# Reading the interface between a minibinder and a DUF2147 protein

A lone tyrosine supplies the only aromatic ring in this site on a DUF2147 domain-containing protein. Around it, strands and loops present lysines, an arginine and a run of mostly nonpolar residues.

Target sequence: MKISRLAIVSALLPTLAGLSAAAGEIDGNWARGDGKAKVVIAPCGEKICATNTWIKPGTPKEKTGDRLIMDIKQSEAGSYSGTAFDPQRDKSYKITVTVAGNNMTTKGCIVAGLLCKGISWTRID

Starting minibinder, 65 residues long: DVSEEEVEELQEEVDWIAEFTDVDIELYLEDDIYYVYLNGKYVFAEKASDTEKVIEKIKEKIDAQ

Predicted starting complex, target first:
Amino acid sequence: MKISRLAIVSALLPTLAGLSAAAGEIDGNWARGDGKAKVVIAPCGEKICATNTWIKPGTPKEKTGDRLIMDIKQSEAGSYSGTAFDPQRDKSYKITVTVAGNNMTTKGCIVAGLLCKGISWTRID
Amino acid sequence: DVSEEEVEELQEEVDWIAEFTDVDIELYLEDDIYYVYLNGKYVFAEKASDTEKVIEKIKEKIDAQ
């Protein structure tokens, strides 16, 4: 018994290239240097958002799902500056971000040169 | 005379400032006066009714640390 031949259309499907979100060097998963938080950084509209993906149990005032909304521009290779908005506190502050490979430093200031906090981050995966 | 709402608002502002410094900030309210400690040391007292002055002094004394 012979099976009837179906016409096989050898159409090369064009690869639907390239839904690699152009991951900026900031994008991706990061662990905070104090070991108490992990975030995912990704575009959110024309801005960049950091979203808590994990918070160490017992950490006060931080929870998974909290977001920081950054309106930042590259000032030089690996360096970004602008404004961060914390919707949990309804507060804005100046922020700079420096990325060097798998290391990132974020610095937030509410009084330039006086009230500033620097945080180190390490890229995950 | 300071209201509970004003006390809570001041504490929220102090908590925000604390996010941007390693200095430990403690406030004690007694008889409508705030007594302020930085890193466990007493630094100033101010009338609780003058919340803006309390905030300004906290920032000033942090700078002096």

Every structure and binding effect described here is computed, and none has been measured. Each mutant is compared with the reference, the best design up to that point.

## The first helix and the target's strands

The binder's F20, in its first helix, rests against target residues Y93, G108, C109, I110, L115 and C116, and shares a backbone hydrogen bond with C116. What is the net effect of F20S on binding? The prediction is a large loss. The mutant cannot be placed reliably on the target, probably because a small, polar serine cannot cover the surface that the ring did.

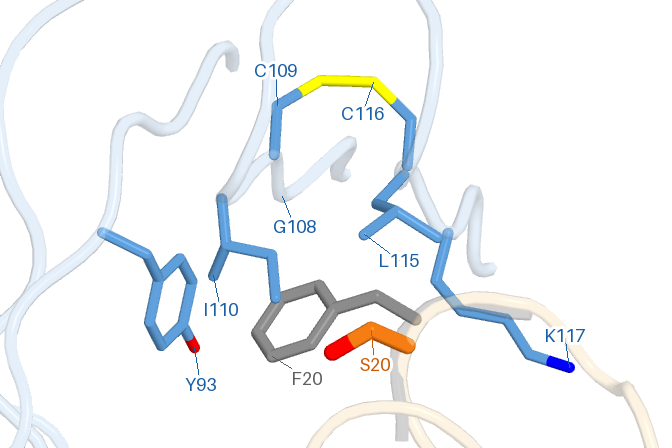
F20S laid onto the reference pose, with the old side chain gray, the new one orange and target residues including Y93, I110 and C116 blue. Each close-up shows one of several predicted models, with close polar atoms joined by dashes; the text counts only contacts that most of the models share.

On the same helix, I17 leans on the target's L115. How does I17M alter the way the binder recognises the target? Recognition is predicted to worsen, and no dependable binding arrangement emerges. Methionine is also nonpolar, so isoleucine's branched shape may be what matters.

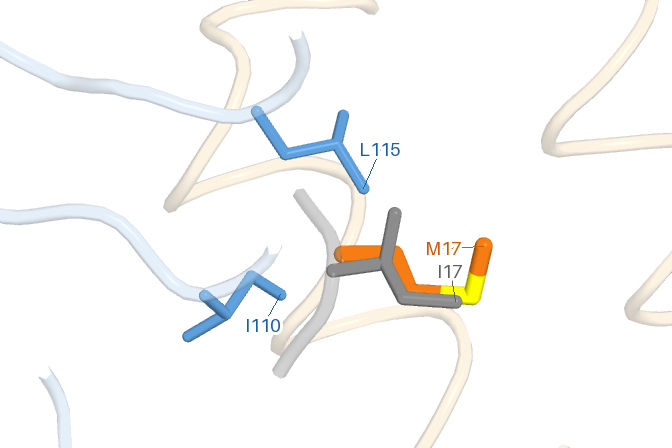
I17M laid onto the reference pose, beside target I110 and L115.

The binder's E19 forms a salt bridge with R89 in a target loop. Does E19N leave affinity intact? Yes, predicted affinity is about the same, and the reference is kept. N19 only grazes the target's K117, and the binder's W16 loses contact with target I110. The bridge seems dispensable, as ion pairs exposed to water often are.

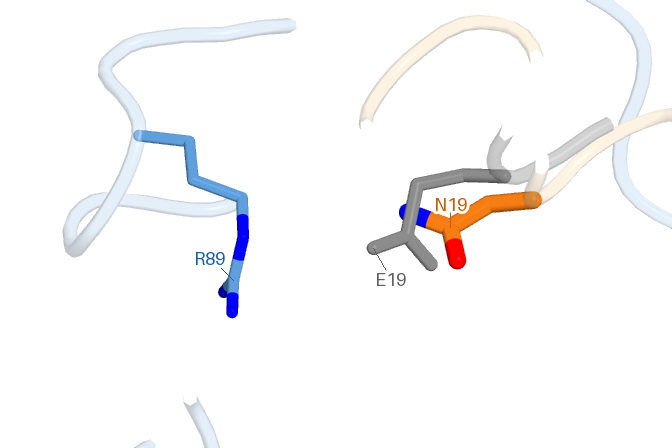
E19N with target R89.

The replacements E19D and F20V together shorten that partner of R89 and remove the ring lying on the target's strands. What is their net effect? A large loss in binding is predicted, with no trustworthy pose. Since position 19 tolerates asparagine, valine's short reach is the likelier cause, though this pair cannot settle it.

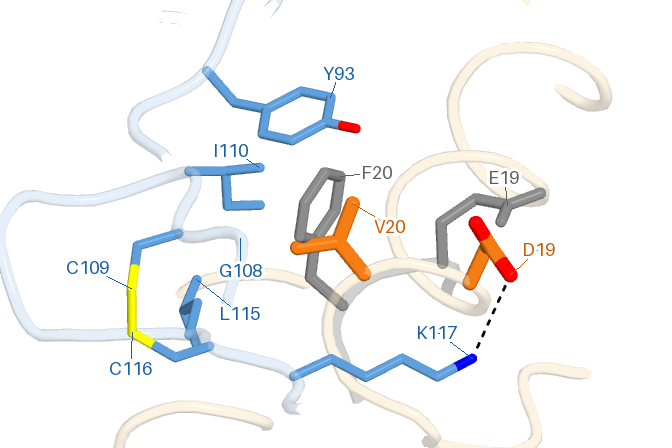
F20V and E19D with target residues including Y93, I110 and K117.

The first helix's other aromatic residue, W16, lies against target R89, K91, Y93 and I110. How does W16I alter recognition? Modelled recognition worsens sharply, and the binder's position becomes uncertain. Isoleucine is hydrophobic but presumably lacks the broad, flat face that lets tryptophan span these side chains.

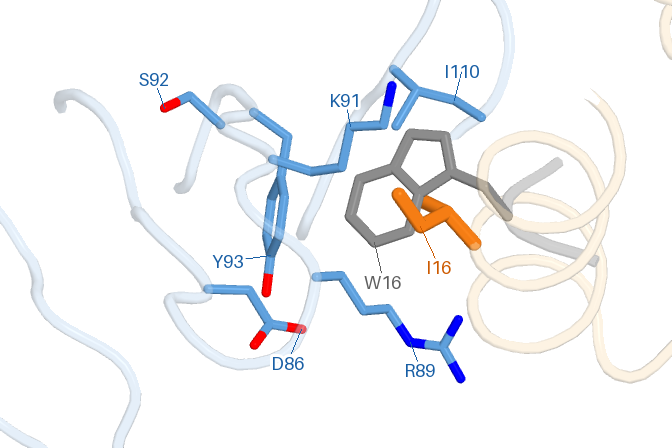
W16I with target residues including R89, K91, Y93 and I110.

A turn earlier, the binder's E13 makes a salt bridge with target K91. Does affinity survive E13Y? No, predicted affinity drops steeply, and the complex has no reliable structure. The lost charge may contribute, as may the difficulty of fitting a bulky ring here.

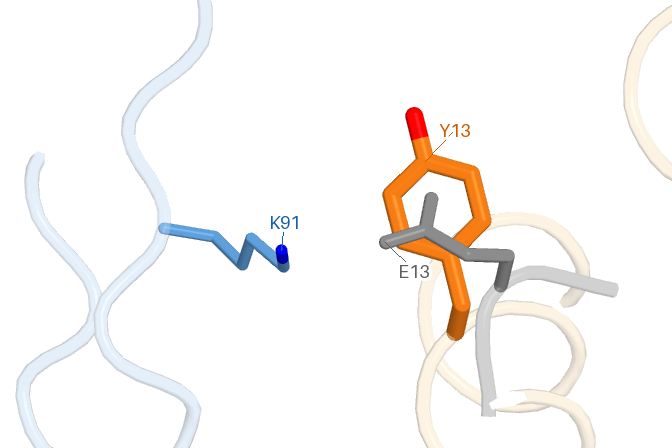
E13Y with target K91.

## Both helices and the leucine pair

In the binder's second helix, I62 touches L115, one of two adjacent target leucines. What does I62W do to binding overall? The computed result is a large loss, without a well-defined pose. Tryptophan may be too big for the space between the helix and that leucine.

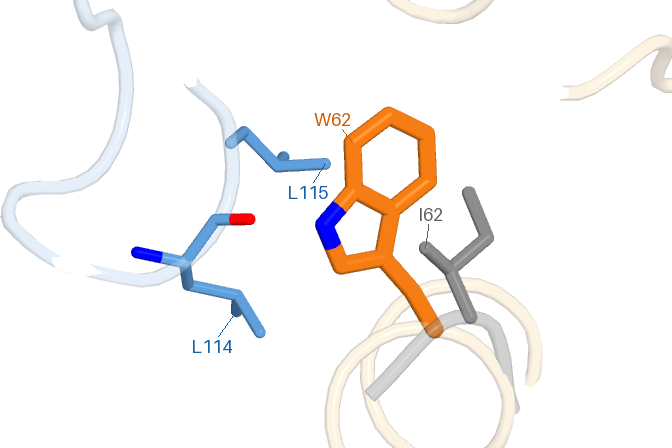
I62W laid onto the reference pose, beside target L114 and L115.

W16G removes the binder's ring from target R89, K91, Y93 and I110, while D63H changes a second-helix residue resting on target L114. How does recognition respond to both? It is predicted to worsen greatly, leaving the placement unresolved. Glycine offers no side chain and tends to destabilise helices, a plausible cause, although histidine's share cannot be separated.

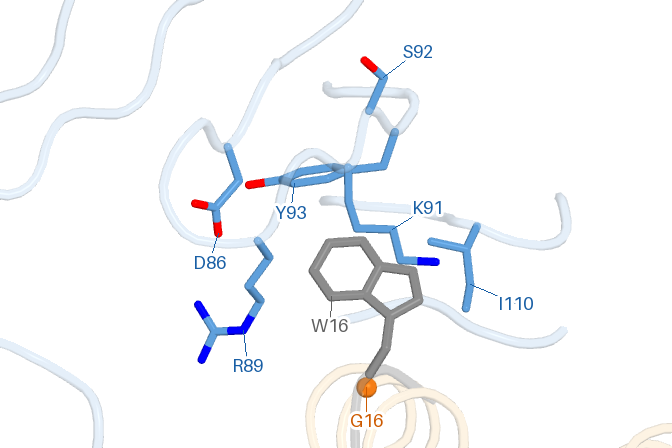
W16G laid onto the reference pose, with target residues including R89, K91 and Y93.

W16E puts a negative charge where the binder's tryptophan meets the target's positive R89 and K91. Is affinity preserved? No, expected affinity falls a long way, and no convincing pose remains. Complementary charge apparently cannot stand in for the ring's packing.

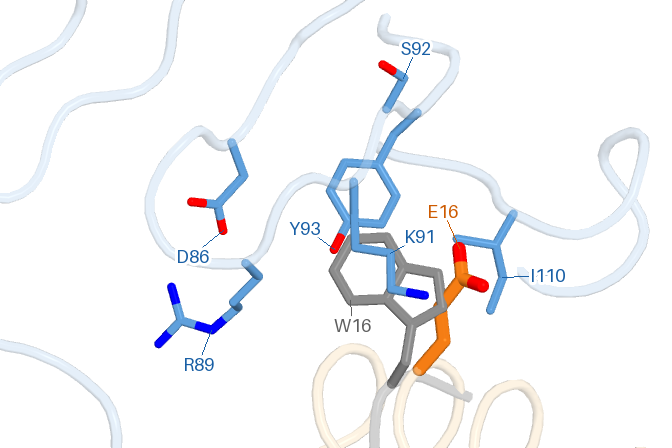
W16E with target residues including R89, K91, Y93 and I110.

On the second helix, K59 contacts target L115 and D63 contacts target L114. What is the net effect of K59V with D63K? A large gain in binding is predicted, and this mutant becomes the reference. V59 nestles against target V111, L114 and L115, while K63 donates a hydrogen bond to the backbone of L114.

The binder also shifts. Its I17, E19 and F20 gain packing against target V111, R89 and K117, respectively. F20 leaves L115, and the salt bridges from binder E13 and D15 to target K91 and K61 disappear. Valine plausibly suits the nonpolar patch, and lysine can donate a bond that aspartate cannot, but neither replacement can take the credit alone.

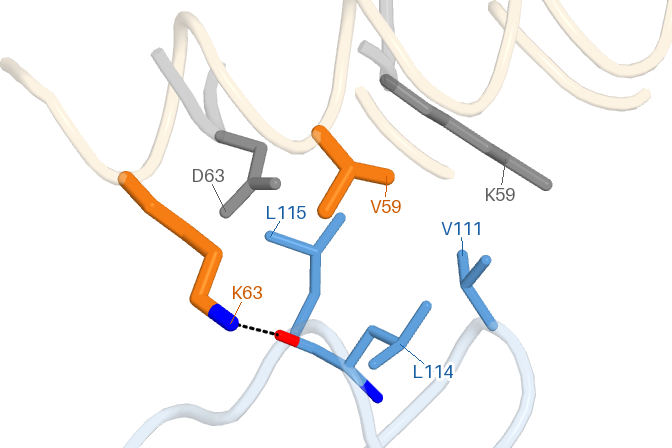
K59V and D63K with target V111, L114 and L115.

K63F exchanges the binder's hydrogen bond donor to the L114 backbone for an aromatic ring. How does this alter recognition? Predicted recognition worsens. F63 lies against target L114 and L115, and the pose moves again. The binder's E13 and D15 bridges return and F20 regains L115, but I17 loses target V111 and F20 loses packing on C116 and K117. The hydrogen bond, or the pose accompanying it, seems worth more than added nonpolar contact here.

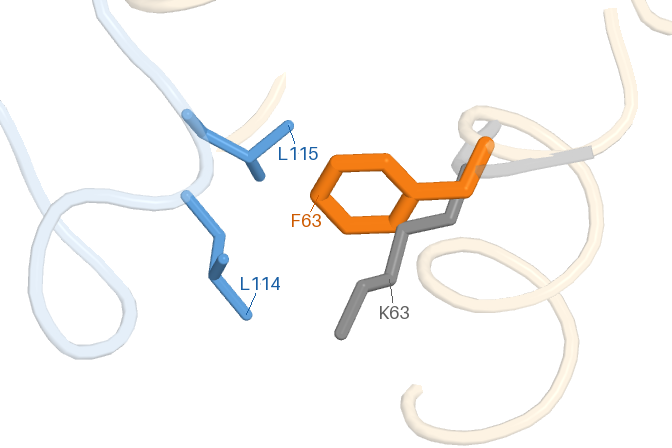
K63F with target L114 and L115, the old binder laid onto the new pose.

In the reference, the binder's F20 covers target Y93, G108, C109, I110, C116 and K117. Does F20V alone leave affinity intact? No, computed affinity drops heavily, and the binder finds no clear seat. With E19 untouched, the loss belongs to position 20, where valine is probably too small.

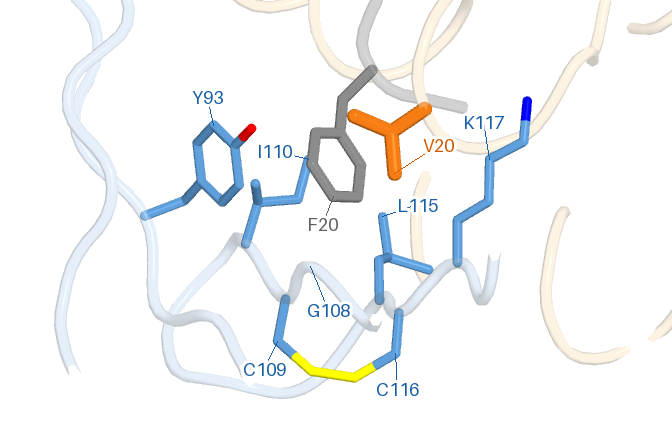
F20V with target residues including Y93, I110, C116 and K117.

F20D puts a charge on that same strand surface, while V59M lengthens the binder residue touching target V111, L114 and L115. Where does binding end up? It shows a large predicted loss, with no pose firm enough to interpret. Burying aspartate in place of the ring is probably costly, while methionine's own effect is unknown.

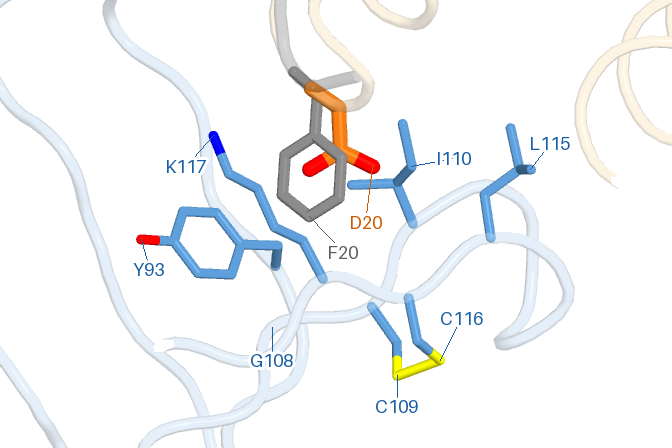
F20D laid onto the reference pose, with target residues including Y93, I110 and C116.

## The rim and centre of the interface

The binder's E56, in the second helix, has no lasting contact with the target. How does E56L alter recognition? Recognition is predicted to improve, and the replacement is carried into the reference. L56 only brushes target L114, so the contacts do little to explain the gain.

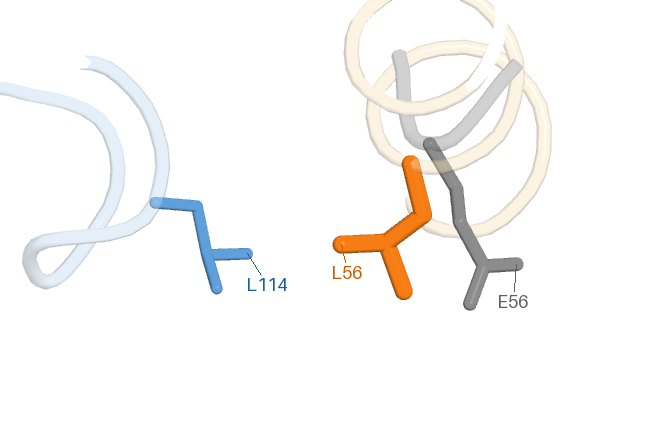
E56L with target L114.

In the first helix, T21 just reaches target L115. Does T21M leave affinity where it was? No, predicted affinity increases, making this mutant the reference. M21 settles against target L115 and C116, and the binder's I62 gains packing on L115, although F20 loses target C109. The longer, flexible side chain probably fills space that threonine leaves empty.

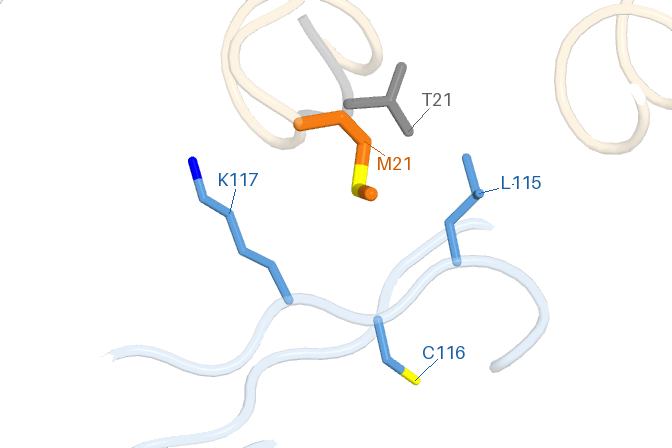
T21M with target L115, C116 and K117.

The binder's V59 now rests on target V111 and L115, and K63 still bonds to the L114 backbone. What is the net effect of V59K with K63E? The modelled loss in binding is large. K59 touches L114 and L115 but not V111, while E63 merely skims the two leucines. Glutamate cannot donate the hydrogen bond and lysine brings charge to a nonpolar patch, so either or both may be responsible.

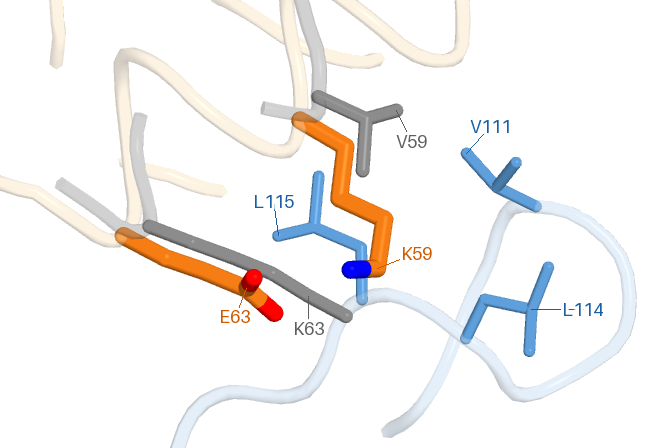
V59K and K63E with target V111, L114 and L115.

F20L and V59I keep two binder positions hydrophobic, the first facing target Y93, G108 and I110 and the second facing V111 and L115. How does recognition change? It becomes far worse in the prediction. I59 keeps valine's partners, whereas L20 retains only I110, and the binder's I17 moves from V111 to L115. This points to the missing ring, though it does not clear isoleucine.

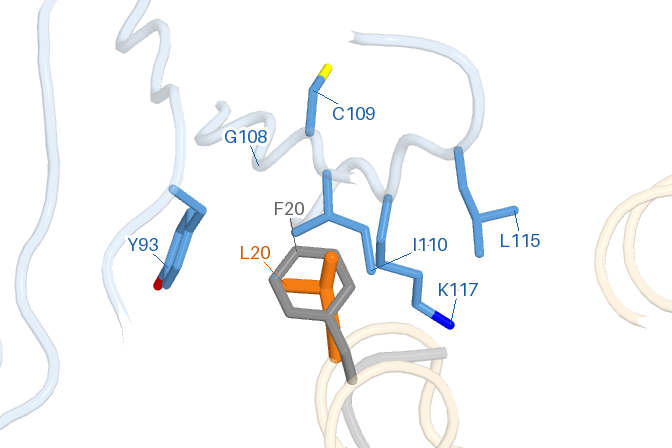
F20L with target residues including Y93, G108 and I110.

The binder's M21 lies on target L115 and C116, and its L56 lightly touches L114. Does affinity hold with M21A and L56T? No, it is expected to drop. A21 scarcely reaches L115, and T56 has no consistent partner. The binder's F20 trades target Y93 for packing on L115 and C116 and a backbone hydrogen bond to K117, while V59 loses L115. Reduced nonpolar coverage is a likely reason, though the two replacements cannot be weighed separately.

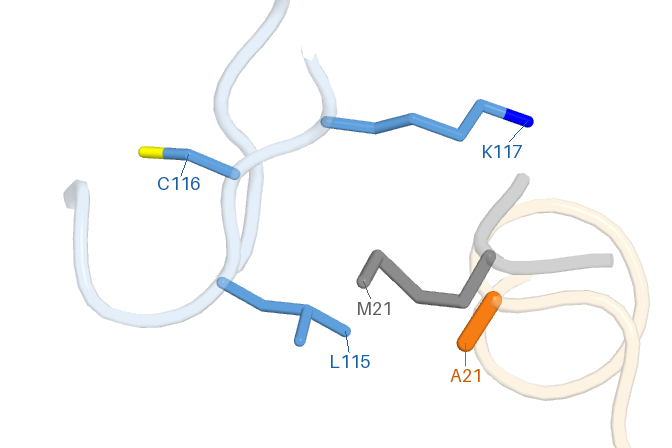
M21A with target L115, C116 and K117.

The binder's W16 still spans target R89, K91, Y93 and I110. What is the net effect of W16D? A loss in binding is predicted. D16 contacts K91 and forms a salt bridge with it, but gives up the other partners, and the binder's M21 loses target C116. Again, charge appears not to repay the lost packing. The penalty is milder than for earlier replacements here, perhaps because this reference is better supported elsewhere.

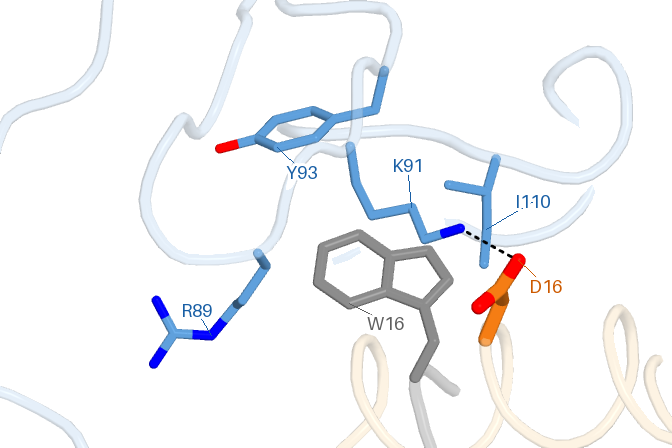
W16D with target R89, K91, Y93 and I110.

## The interface as a whole

The best design in the series carries T21M, E56L, K59V and D63K. Its predicted binding is far better than that of the starting design, and its interface is modelled with confidence.

Final sequence: DVSEEEVEELQEEVDWIAEFMDVDIELYLEDDIYYVYLNGKYVFAEKASDTEKVILKIVEKIKAQ

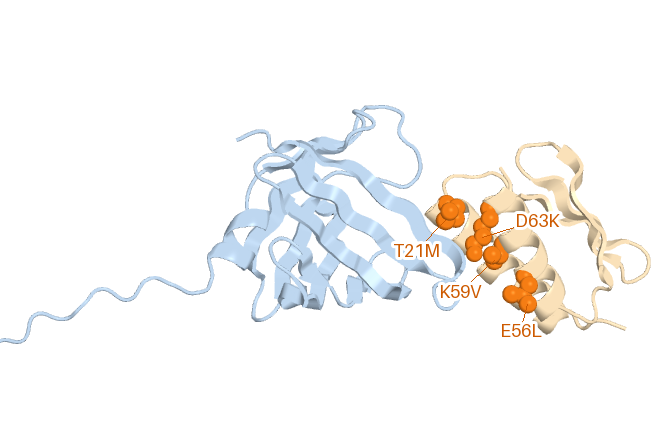
The whole final complex, with the target pale blue, the binder pale orange and the side chains that differ from the start as orange spheres.

The predictions favor two aromatic anchors on the binder's first helix: W16 across target R89, K91, Y93 and I110, and F20 against Y93, G108 and I110. Nonpolar side chains of suitable shape surround the neighbouring target patch, with I17 on V111, the long M21 on L115 and C116, the compact V59 on V111 and L115, and I62 on L115. At the rim, they favor leucine over glutamate at binder position 56, and a lysine at 63 that can bond to the target's L114 backbone.

Salt bridges appear less important: the binder's E19 can become asparagine at little predicted cost, and the best design lacks the E13 and D15 bridges. The predictions argue against smaller or acidic residues at 16 and 20, methionine at 17, lysine at 59 paired with an acid at 63, and the aromatic rings tried at 13, 62 and 63.